Designing a helical minibinder for an alpha/beta hydrolase

How does a helix hold on to a surface where nonpolar patches lie among charged side chains? This site on an alpha/beta hydrolase from the Microgenomates group mixes exposed carbon and backbone with acids and bases, so a binder must cover the former while leaving the latter a partner or access to water. All structures and binding outcomes here are computed, and none has been measured.

Target sequence: MKQVFIIHGWGGSSEKDWIPWAKRVLVQKGFEVHIPTMPDTDNPVIDKWVGHLAKEIGEIDKDTVLIGHSIGCQTILRYLEGFSTGSRIGKVILIAPWVSLKNLTSEEEPIARPWEETQINFDSLKSKAGSYVAVFSDDDPVVPYEENIKVFKEKLGAQIISKHKMGHFSQDEGITEIPFLLDLIGTSYQ

Starting binder, 85 residues: MLEEKFERKVRKIINGYGIMLGYAYNQLERSIEQFVSNPNLSPEERREKIKKIRRQASRIIELIEEFREEIEEAIEEYEEELEEQ

Here is the predicted structure of the unmutated complex.
């Protein structure tokens, strides 16, 4: 049985953005889908989100898929840094990942700053999953496109998927389905 | 069985805290490496980095205490359920 965990973004939930659609279609494809509710979603804190994900994820294996949106991507990566063995999962799909942000409000800046300033150990991550895919949109209003693509391509070795006019992949921009996700997942065996 | 339920709960606790401790240790190690590799820190920068290292070490202790508490809670739950049989 292939497990899929979907980690929502800042202010997100299992009922927002493309996540309801993703759950429906992945269940129809035979996946066991888990969407943890992250703690204090409007005020994300690294240790709380990583710790919560660590407690929610039970057994993993090389068929496990992790899918993140925005800050959920950082949560996944930091969770994987915590692996102490040669354990690895099958695939990580990062929707709008980042190490730096732009256009934050004065209220958002202090919340985001620890996530931007606490370095991710990309070298340690390369052995923690079978593959990494990172998806970006060229008009994302909060994720600097070129800068973050360079980091995820060069430091993580992720396959880069570029989209146009999908913003931050959120329902506020009219994005409630991301059919390309199925292509990224559906290459596996039966 | 009560014992199988207990094992599942404890295994989940061990795995979760193993990951949280692994992350915390990696962060502490990186902070120490960054501190010792930079000979040009100002007195204020040095103080800030040492303060961060202290907080990170304290966080590891907090995680160990939380782990112990969750194990104790799992044991108490098992003992209560055993007495109800």
């Amino acid at each position: 049985m292939k497990q899929v965990f979907i980690i929502h973004g800042w202010g997100g939930s299992s009922e927002k953005d493309w996540i309801p659609w993703a759950k429906r279609v992945l269940v129809q494809k035979g996946f066991e889908v888990h969407i943890p509710t992250m703690p204090d979603t409007d005020n994300p804190v690294i240790d709380k989100w990583v710790g919560h994900l660590a407690k929610e994820i039970g057994e993993i294996d090389k068929d496990t898929v992790l899918i993140g949106h925005s800050i959920g991507c950082q949560t996944i990566l930091r969770y994987l840094e915590g692996f102490s063995t040669g354990s690895r999962i099958g695939k990580v799909i990062l929707i709008a990942p980042w190490v730096s942000l732009k256009n934050l409000t004065s209220e958002e800046e202090p919340i985001a700053r620890p996530w931007e300033e606490t370095q991710i150990n990309f070298d340690s991550l390369k052995s923690k999953a079978g593959s990494y895919v990172a998806v970006f949109s060229d008009d994302d209003p909060v994720v600097p496109y070129e800068e973050n693509i360079k980091v995820f391509k060069e430091k993580l070795g992720a396959q880069i998927i570029s989209k146009h006019k999908m913003g931050h992949f959120s329902q506020d921009e009219g994005i409630t389905e991301i059919p390309f996700l199925l292509d990224l997942i559906g290459t596996s065996y039966q | 069985m009560l014992e199988e339920k207990f094992e599942r709960k404890v295994r989940k606790i061990i795995n979760g805290y193993g990951i949280m401790l692994g992350y915390a240790y990696n962060q502490l190690e990186r902070s120490i490496e960054q501190f010792v590799s930079n000979p040009n820190l100002s007195p204020e920068e040095r103080r800030e980095k040492i303060k961060k290292i202290r907080r990170q070490a304290s966080r590891i202790i907090e995680l160990i205490e939380e782990f112990r508490e969750e194990i104790e809670e799992a044991i108490e739950e098992y003992e209560e359920e055993l007495e109800e049989q």

The binder meets the site mainly through its first helix, where every substitution below lies unless the second helix is specified.

1. What comes of leucine in place of Arg11, valine in place of Ile19 and, on the second helix, aspartate in place of Glu70? The variant is expected to bind about as well as the starting design. Leu11 gives up a salt bridge to the target's Glu59, while Val19 keeps isoleucine's contacts with target Ala54, Tyr79, Gly82 and Phe83, and Asp70 still pairs with target Lys55. The lost bridge may matter little, or be offset elsewhere. Nothing is carried forward.

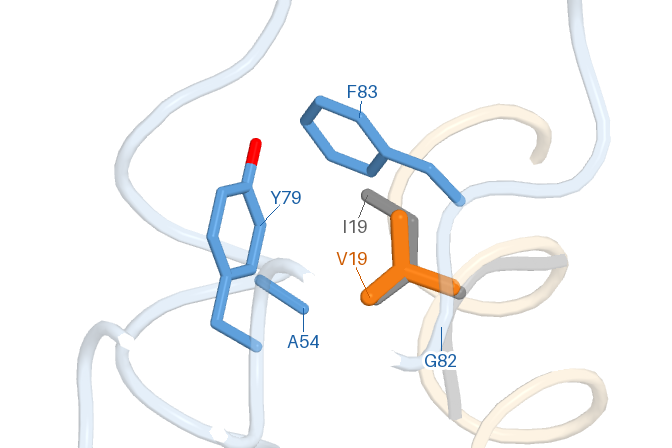
Valine in place of Ile19 near Ala54, Tyr79, Gly82 and Phe83, with the old side chain gray, the new one orange and target residues blue. Throughout, dashed lines are the polar contacts of just the one model drawn; the text counts only contacts that most of the models share.

2. How about valine in place of Ile19 with tyrosine in place of Arg59 on the second helix? This is expected to be a stronger binder. Val19 fills the same nonpolar patch, and Tyr59 lies against the target's Asp47 where arginine made a salt bridge. Binder Lys12 and Tyr23 also pick up contacts with target Gly58 and Val50. A ring may cover this spot better than a flexible charge, though neither substitution is tested alone. Both enter the best design so far.

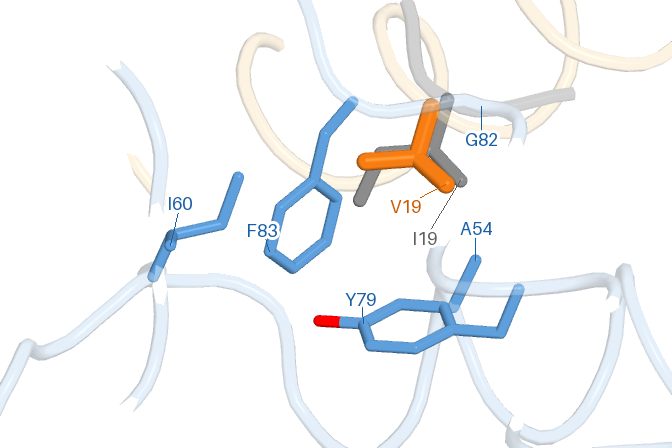
Valine in place of Ile19, among target Ala54, Ile60, Tyr79, Gly82 and Phe83.

3. What follows from valine in place of Tyr17, arginine in place of Val19 and tryptophan in place of Arg30? A much weaker binder is expected, and the model cannot place it reliably. Tyr17's hydrogen bond to target Lys55 is no longer possible, nor is Arg30's salt bridge to target Glu81, and a charge now occupies the position facing the nonpolar patch. Any of these could be responsible, and all are dropped.

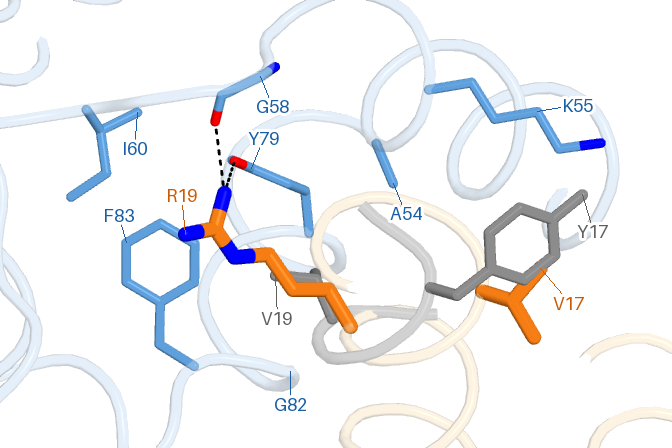
Arginine in place of Val19 and valine in place of Tyr17, near target Lys55, Tyr79 and Phe83.

4. What does alanine in place of Gly16 do alone? It is expected to make a stronger binder. Glycine only grazes the target's Ala54 and Gly58, whereas the added methyl group nestles against Ala54 and Lys55. It probably fills a small gap, and alanine also favors a helix more than glycine does. Although the Lys12 and Tyr23 contacts gained in round 2 lapse, Ala16 is kept.

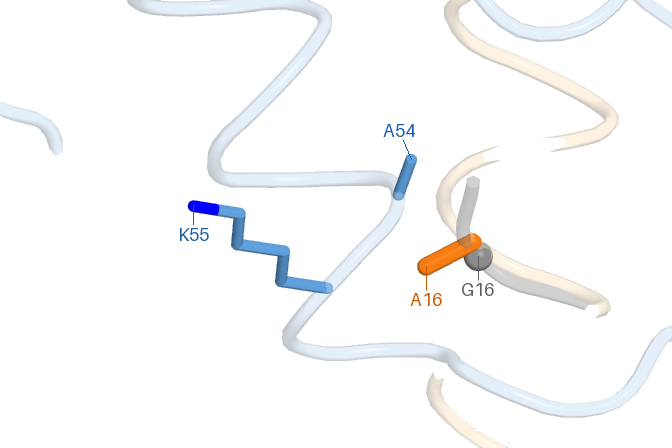
Alanine in place of Gly16, beside target Ala54 and Lys55.

5. What about alanine in place of Asn15, with serine in place of Ile64 and aspartate in place of Glu70 on the second helix? Together they are expected to give a stronger binder. The contacts do not explain it: position 15 rests on the target's Glu59 as before, 64 makes no lasting contact, and 70 still only brushes target Lys55. Alanine's greater preference for helices is one possibility. All three join the best design so far.

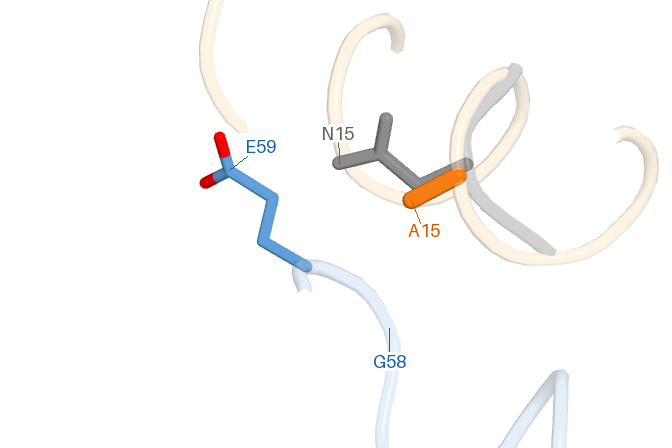
Alanine in place of Asn15, beside target Gly58 and Glu59.

6. How does the design fare with glutamate in place of Tyr17, isoleucine in place of Met20 and tyrosine in place of Asn26? It is expected to be a far weaker binder. Despite its opposite charge, Glu17 hardly reaches the target's Lys55, which tyrosine both covered and hydrogen bonded. Ile20 keeps methionine's contacts. Tyr26 trades a hydrogen bond to the backbone of target Glu81 for one to Asn121, and binder Arg30 loses its polar links. The losses seem to outweigh the gains, and the variant is set aside.

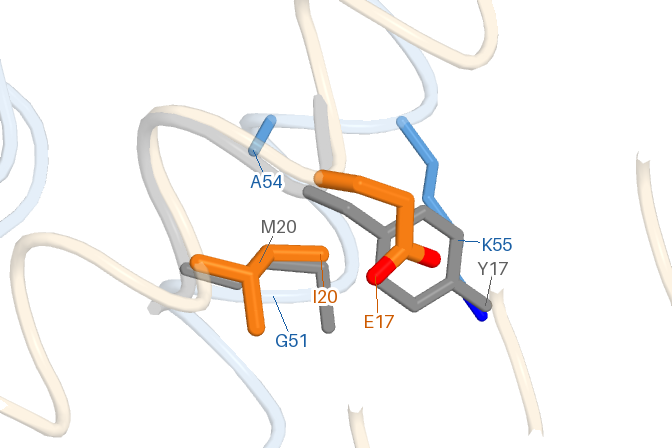
Isoleucine in place of Met20 and glutamate in place of Tyr17, near target Gly51, Ala54 and Lys55.

7. What happens with threonine in place of Ala15 and serine in place of Tyr23? The result is expected to be a much weaker binder, with no dependable docked structure. Tyr23 spans the target's Ile46, Arg78 and Glu81 and hydrogen bonds to Arg78, a reach that serine lacks despite its hydroxyl. Threonine's branched side chain may also hurt beside target Glu59. Neither is retained.

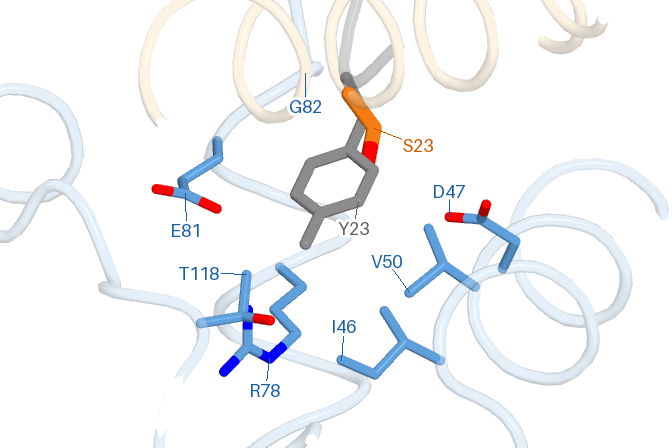
Serine in place of Tyr23, near target Ile46, Arg78 and Glu81.

8. Next, what of glutamine in place of both Lys12 and Ala15, plus histidine in place of Asn26? Expect a far weaker binder. Gln12 and Gln15 exchange contacts with target Gly58 and Glu59 for hydrogen bonds to the backbone of Lys55 and Gly58. His26 loses asparagine's bond to the target's Glu81 backbone, and Arg30's salt bridge goes too. New hydrogen bonds on an exposed surface may gain little, since water already supplies them. The best design so far stands.

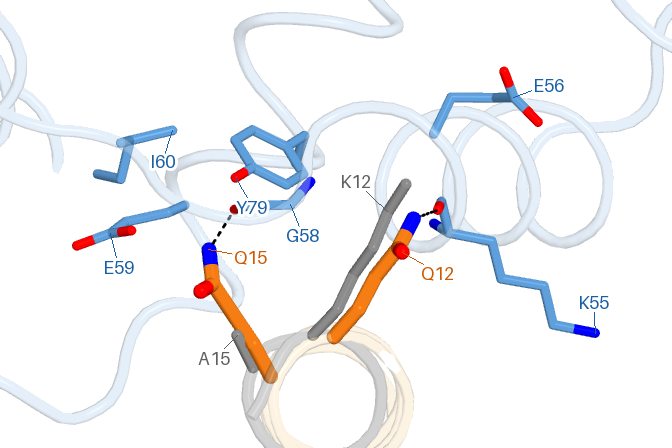
Glutamine in place of Ala15 and Lys12, near target Lys55, Gly58 and Glu59.

9. Where do valine in place of Ala15, alanine in place of Gly18 and alanine in place of Val19 lead? They yield what is expected to be a much weaker binder. Ala19 still meets the target's Tyr79 and Phe83 but lets go of Ala54 and Gly82, probably leaving the patch underfilled. Val15 only skims target Gly58 and Glu59, and position 18 remains marginal. All three are discarded.

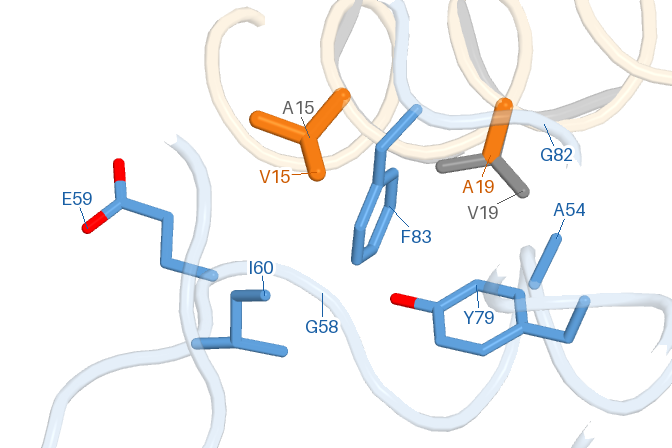
Alanine in place of Val19 and valine in place of Ala15, near target Ala54, Glu59, Tyr79 and Phe83.

10. What is the effect of lysine in place of Ala15, arginine in place of Val19 and, on the second helix, lysine in place of Glu66? The variant is expected to be a much weaker binder. Lys15 gains a salt bridge to target Glu59, and Arg19 hydrogen bonds to target Tyr79 and the Gly58 backbone. However, Arg19 abandons Ala54 and Gly82, and position 66 loses its faint touch on target Lys55. The new bonds may not repay the cost of bringing a charge onto nonpolar surface. None is kept.

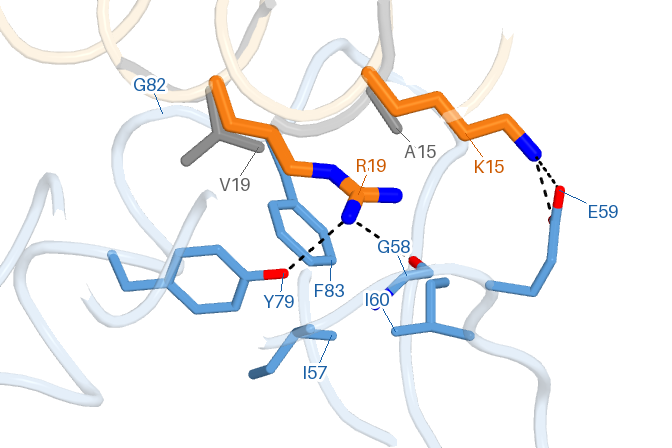
Arginine in place of Val19 and lysine in place of Ala15, near target Gly58, Glu59, Tyr79 and Phe83.

11. And lysine in place of Tyr25 with isoleucine in place of Arg30? The design is expected to be neither a stronger nor a weaker binder. Position 25 has no regular partner on the target either way. Ile30 forfeits the salt bridge to target Glu81 and the hydrogen bond to the Gln119 backbone, which suggests that these are worth little. The best design so far is unchanged.

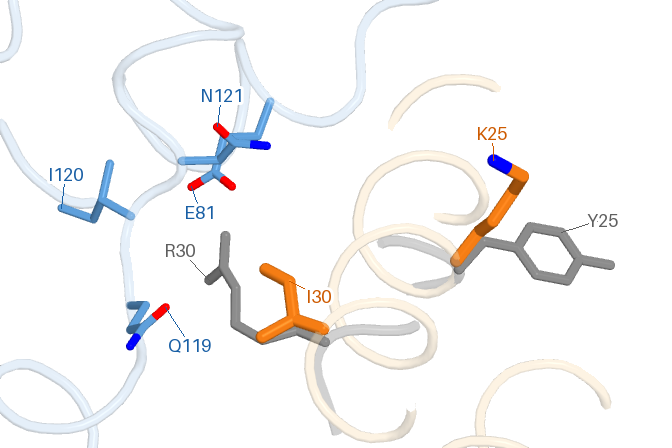
Isoleucine in place of Arg30 and lysine in place of Tyr25, with target Glu81, Gln119 and Asn121.

12. What does histidine in place of Arg30 do by itself? An about equally strong binder is expected. Histidine loses the same two links and scarcely meets the target's Gln119. This single substitution supports the inference that they are dispensable, perhaps because water competes for them at the rim of the site. Arg30 stays.

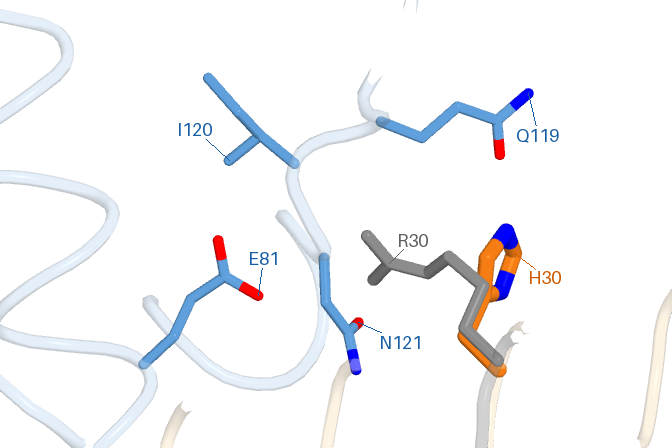
Histidine in place of Arg30, near target Glu81, Gln119 and Asn121.

13. How do isoleucine in place of Ala15, aspartate in place of Val19 and leucine in place of Glu66 on the second helix perform? This should be a far weaker binder by prediction, and its position on the target is uncertain. Aspartate would be costly to strip of water against target Tyr79 and Phe83, and isoleucine adds bulk beside Glu59. Position 66 had little contact to lose. The causes cannot be separated, and the set is dropped.

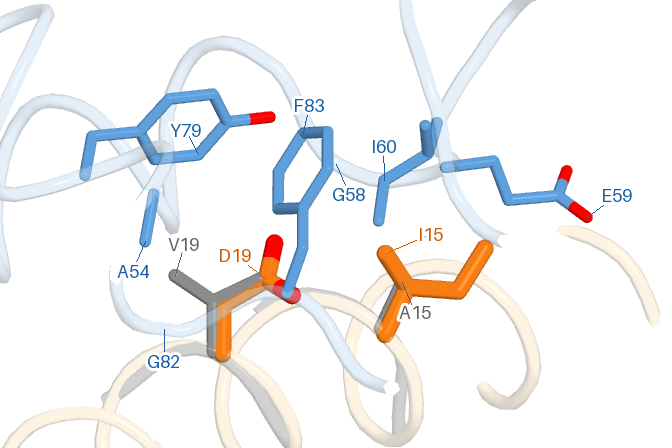
Aspartate in place of Val19 and isoleucine in place of Ala15, laid onto the earlier design's pose near target Glu59, Tyr79 and Phe83.

14. What results from methionine in place of Val19 and leucine in place of Tyr59 on the second helix? A much weaker binder is expected. Met19 keeps the target's Tyr79, Gly82 and Phe83 but misses Ala54, and Leu59 all but leaves target Asp47. Both are nonpolar, so shape probably matters too, though either could be the main cause. Neither goes forward.

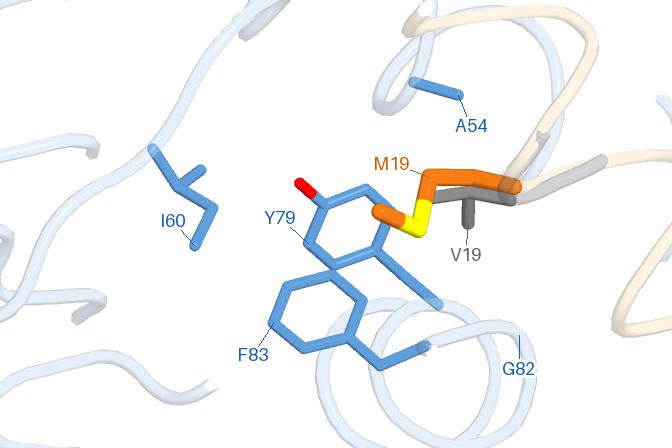
Methionine in place of Val19, among target Ala54, Ile60, Tyr79, Gly82 and Phe83.

15. What about valine in place of Ala15 alone? It is expected to be a weaker binder. Valine touches the target's Gly58 as well as Glu59, so lost contact is not the explanation. Its branching may crowd the loop or suit the helix less well. The drop is smaller than in round 9, suggesting that the other substitutions there also cost something. Ala15 remains.

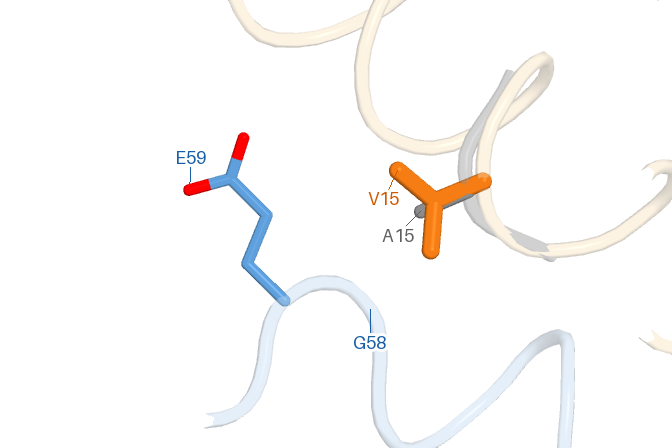
Valine in place of Ala15, beside target Gly58 and Glu59.

16. What comes of glutamine in place of Tyr23, phenylalanine in place of Gln27 and, on the second helix, glutamine in place of Glu66? They are expected to make a far weaker binder. Gln23 hydrogen bonds to the backbone of target Arg78 but gives up the ring's broad contact with Ile46, Arg78 and Glu81. Phe27 settles against target Thr118, apparently without compensating, and Gln66 has no consistent partner. The variant is passed over.

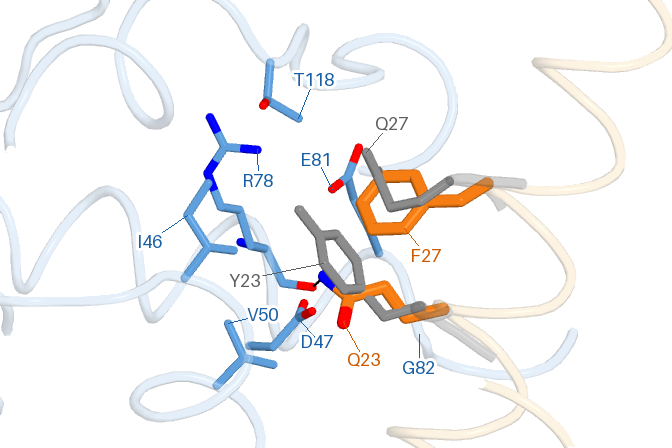
Glutamine in place of Tyr23 and phenylalanine in place of Gln27, near target Ile46, Arg78, Glu81 and Thr118.

17. How does the design respond to arginine in place of Lys12, alanine in place of Val19 and tryptophan in place of Tyr23? It is expected to become a much weaker binder. Arg12 keeps the contact with target Gly58. Trp23 preserves tyrosine's packing and adds target Val50, but hydrogen bonds to Asp47 instead of Arg78. Ala19 again loses target Ala54 and Gly82, so the drop cannot be pinned on tryptophan. None is adopted.

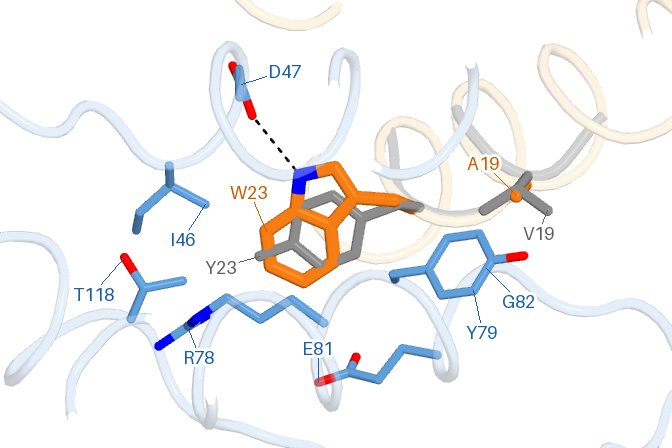
Tryptophan in place of Tyr23 and alanine in place of Val19, near target Asp47, Arg78, Tyr79 and Glu81.

The best design overall comes from round 5 and carries Ala15, Ala16, Val19, Tyr59, Ser64 and Asp70. It is expected to be a much stronger binder than the starting design, and its interface is modelled with confidence.

Final sequence: MLEEKFERKVRKIIAAYGVMLGYAYNQLERSIEQFVSNPNLSPEERREKIKKIRRQASYIIELSEEFREDIEEAIEEYEEELEEQ

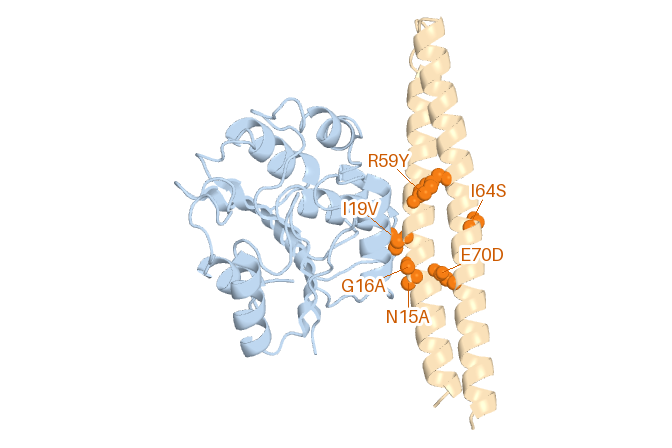
The final complex, with the target pale blue, the binder pale orange and side chains that differ from the start as orange spheres.

What does this target want from a binder? The predictions favor a closely fitting first helix, with alanine at 15 beside the target's Glu59, alanine at 16 against Ala54 and Lys55, and a branched nonpolar residue at 19, valine or isoleucine, on Ala54, Tyr79, Gly82 and Phe83. Binder Tyr17 and Met20 cover target Lys55, Tyr23 spans Ile46, Arg78 and Glu81, Asn26 bonds to the Glu81 backbone, and Tyr59 on the second helix rests on Asp47. Arg30 appears replaceable.

The predictions disfavor branching at 15, charged, undersized or long side chains at 19, and giving up the tyrosine rings, although only the positions 15, 16 and 30 are tested singly. Extra salt bridges and hydrogen bonds do not appear to make up for a poorer fit.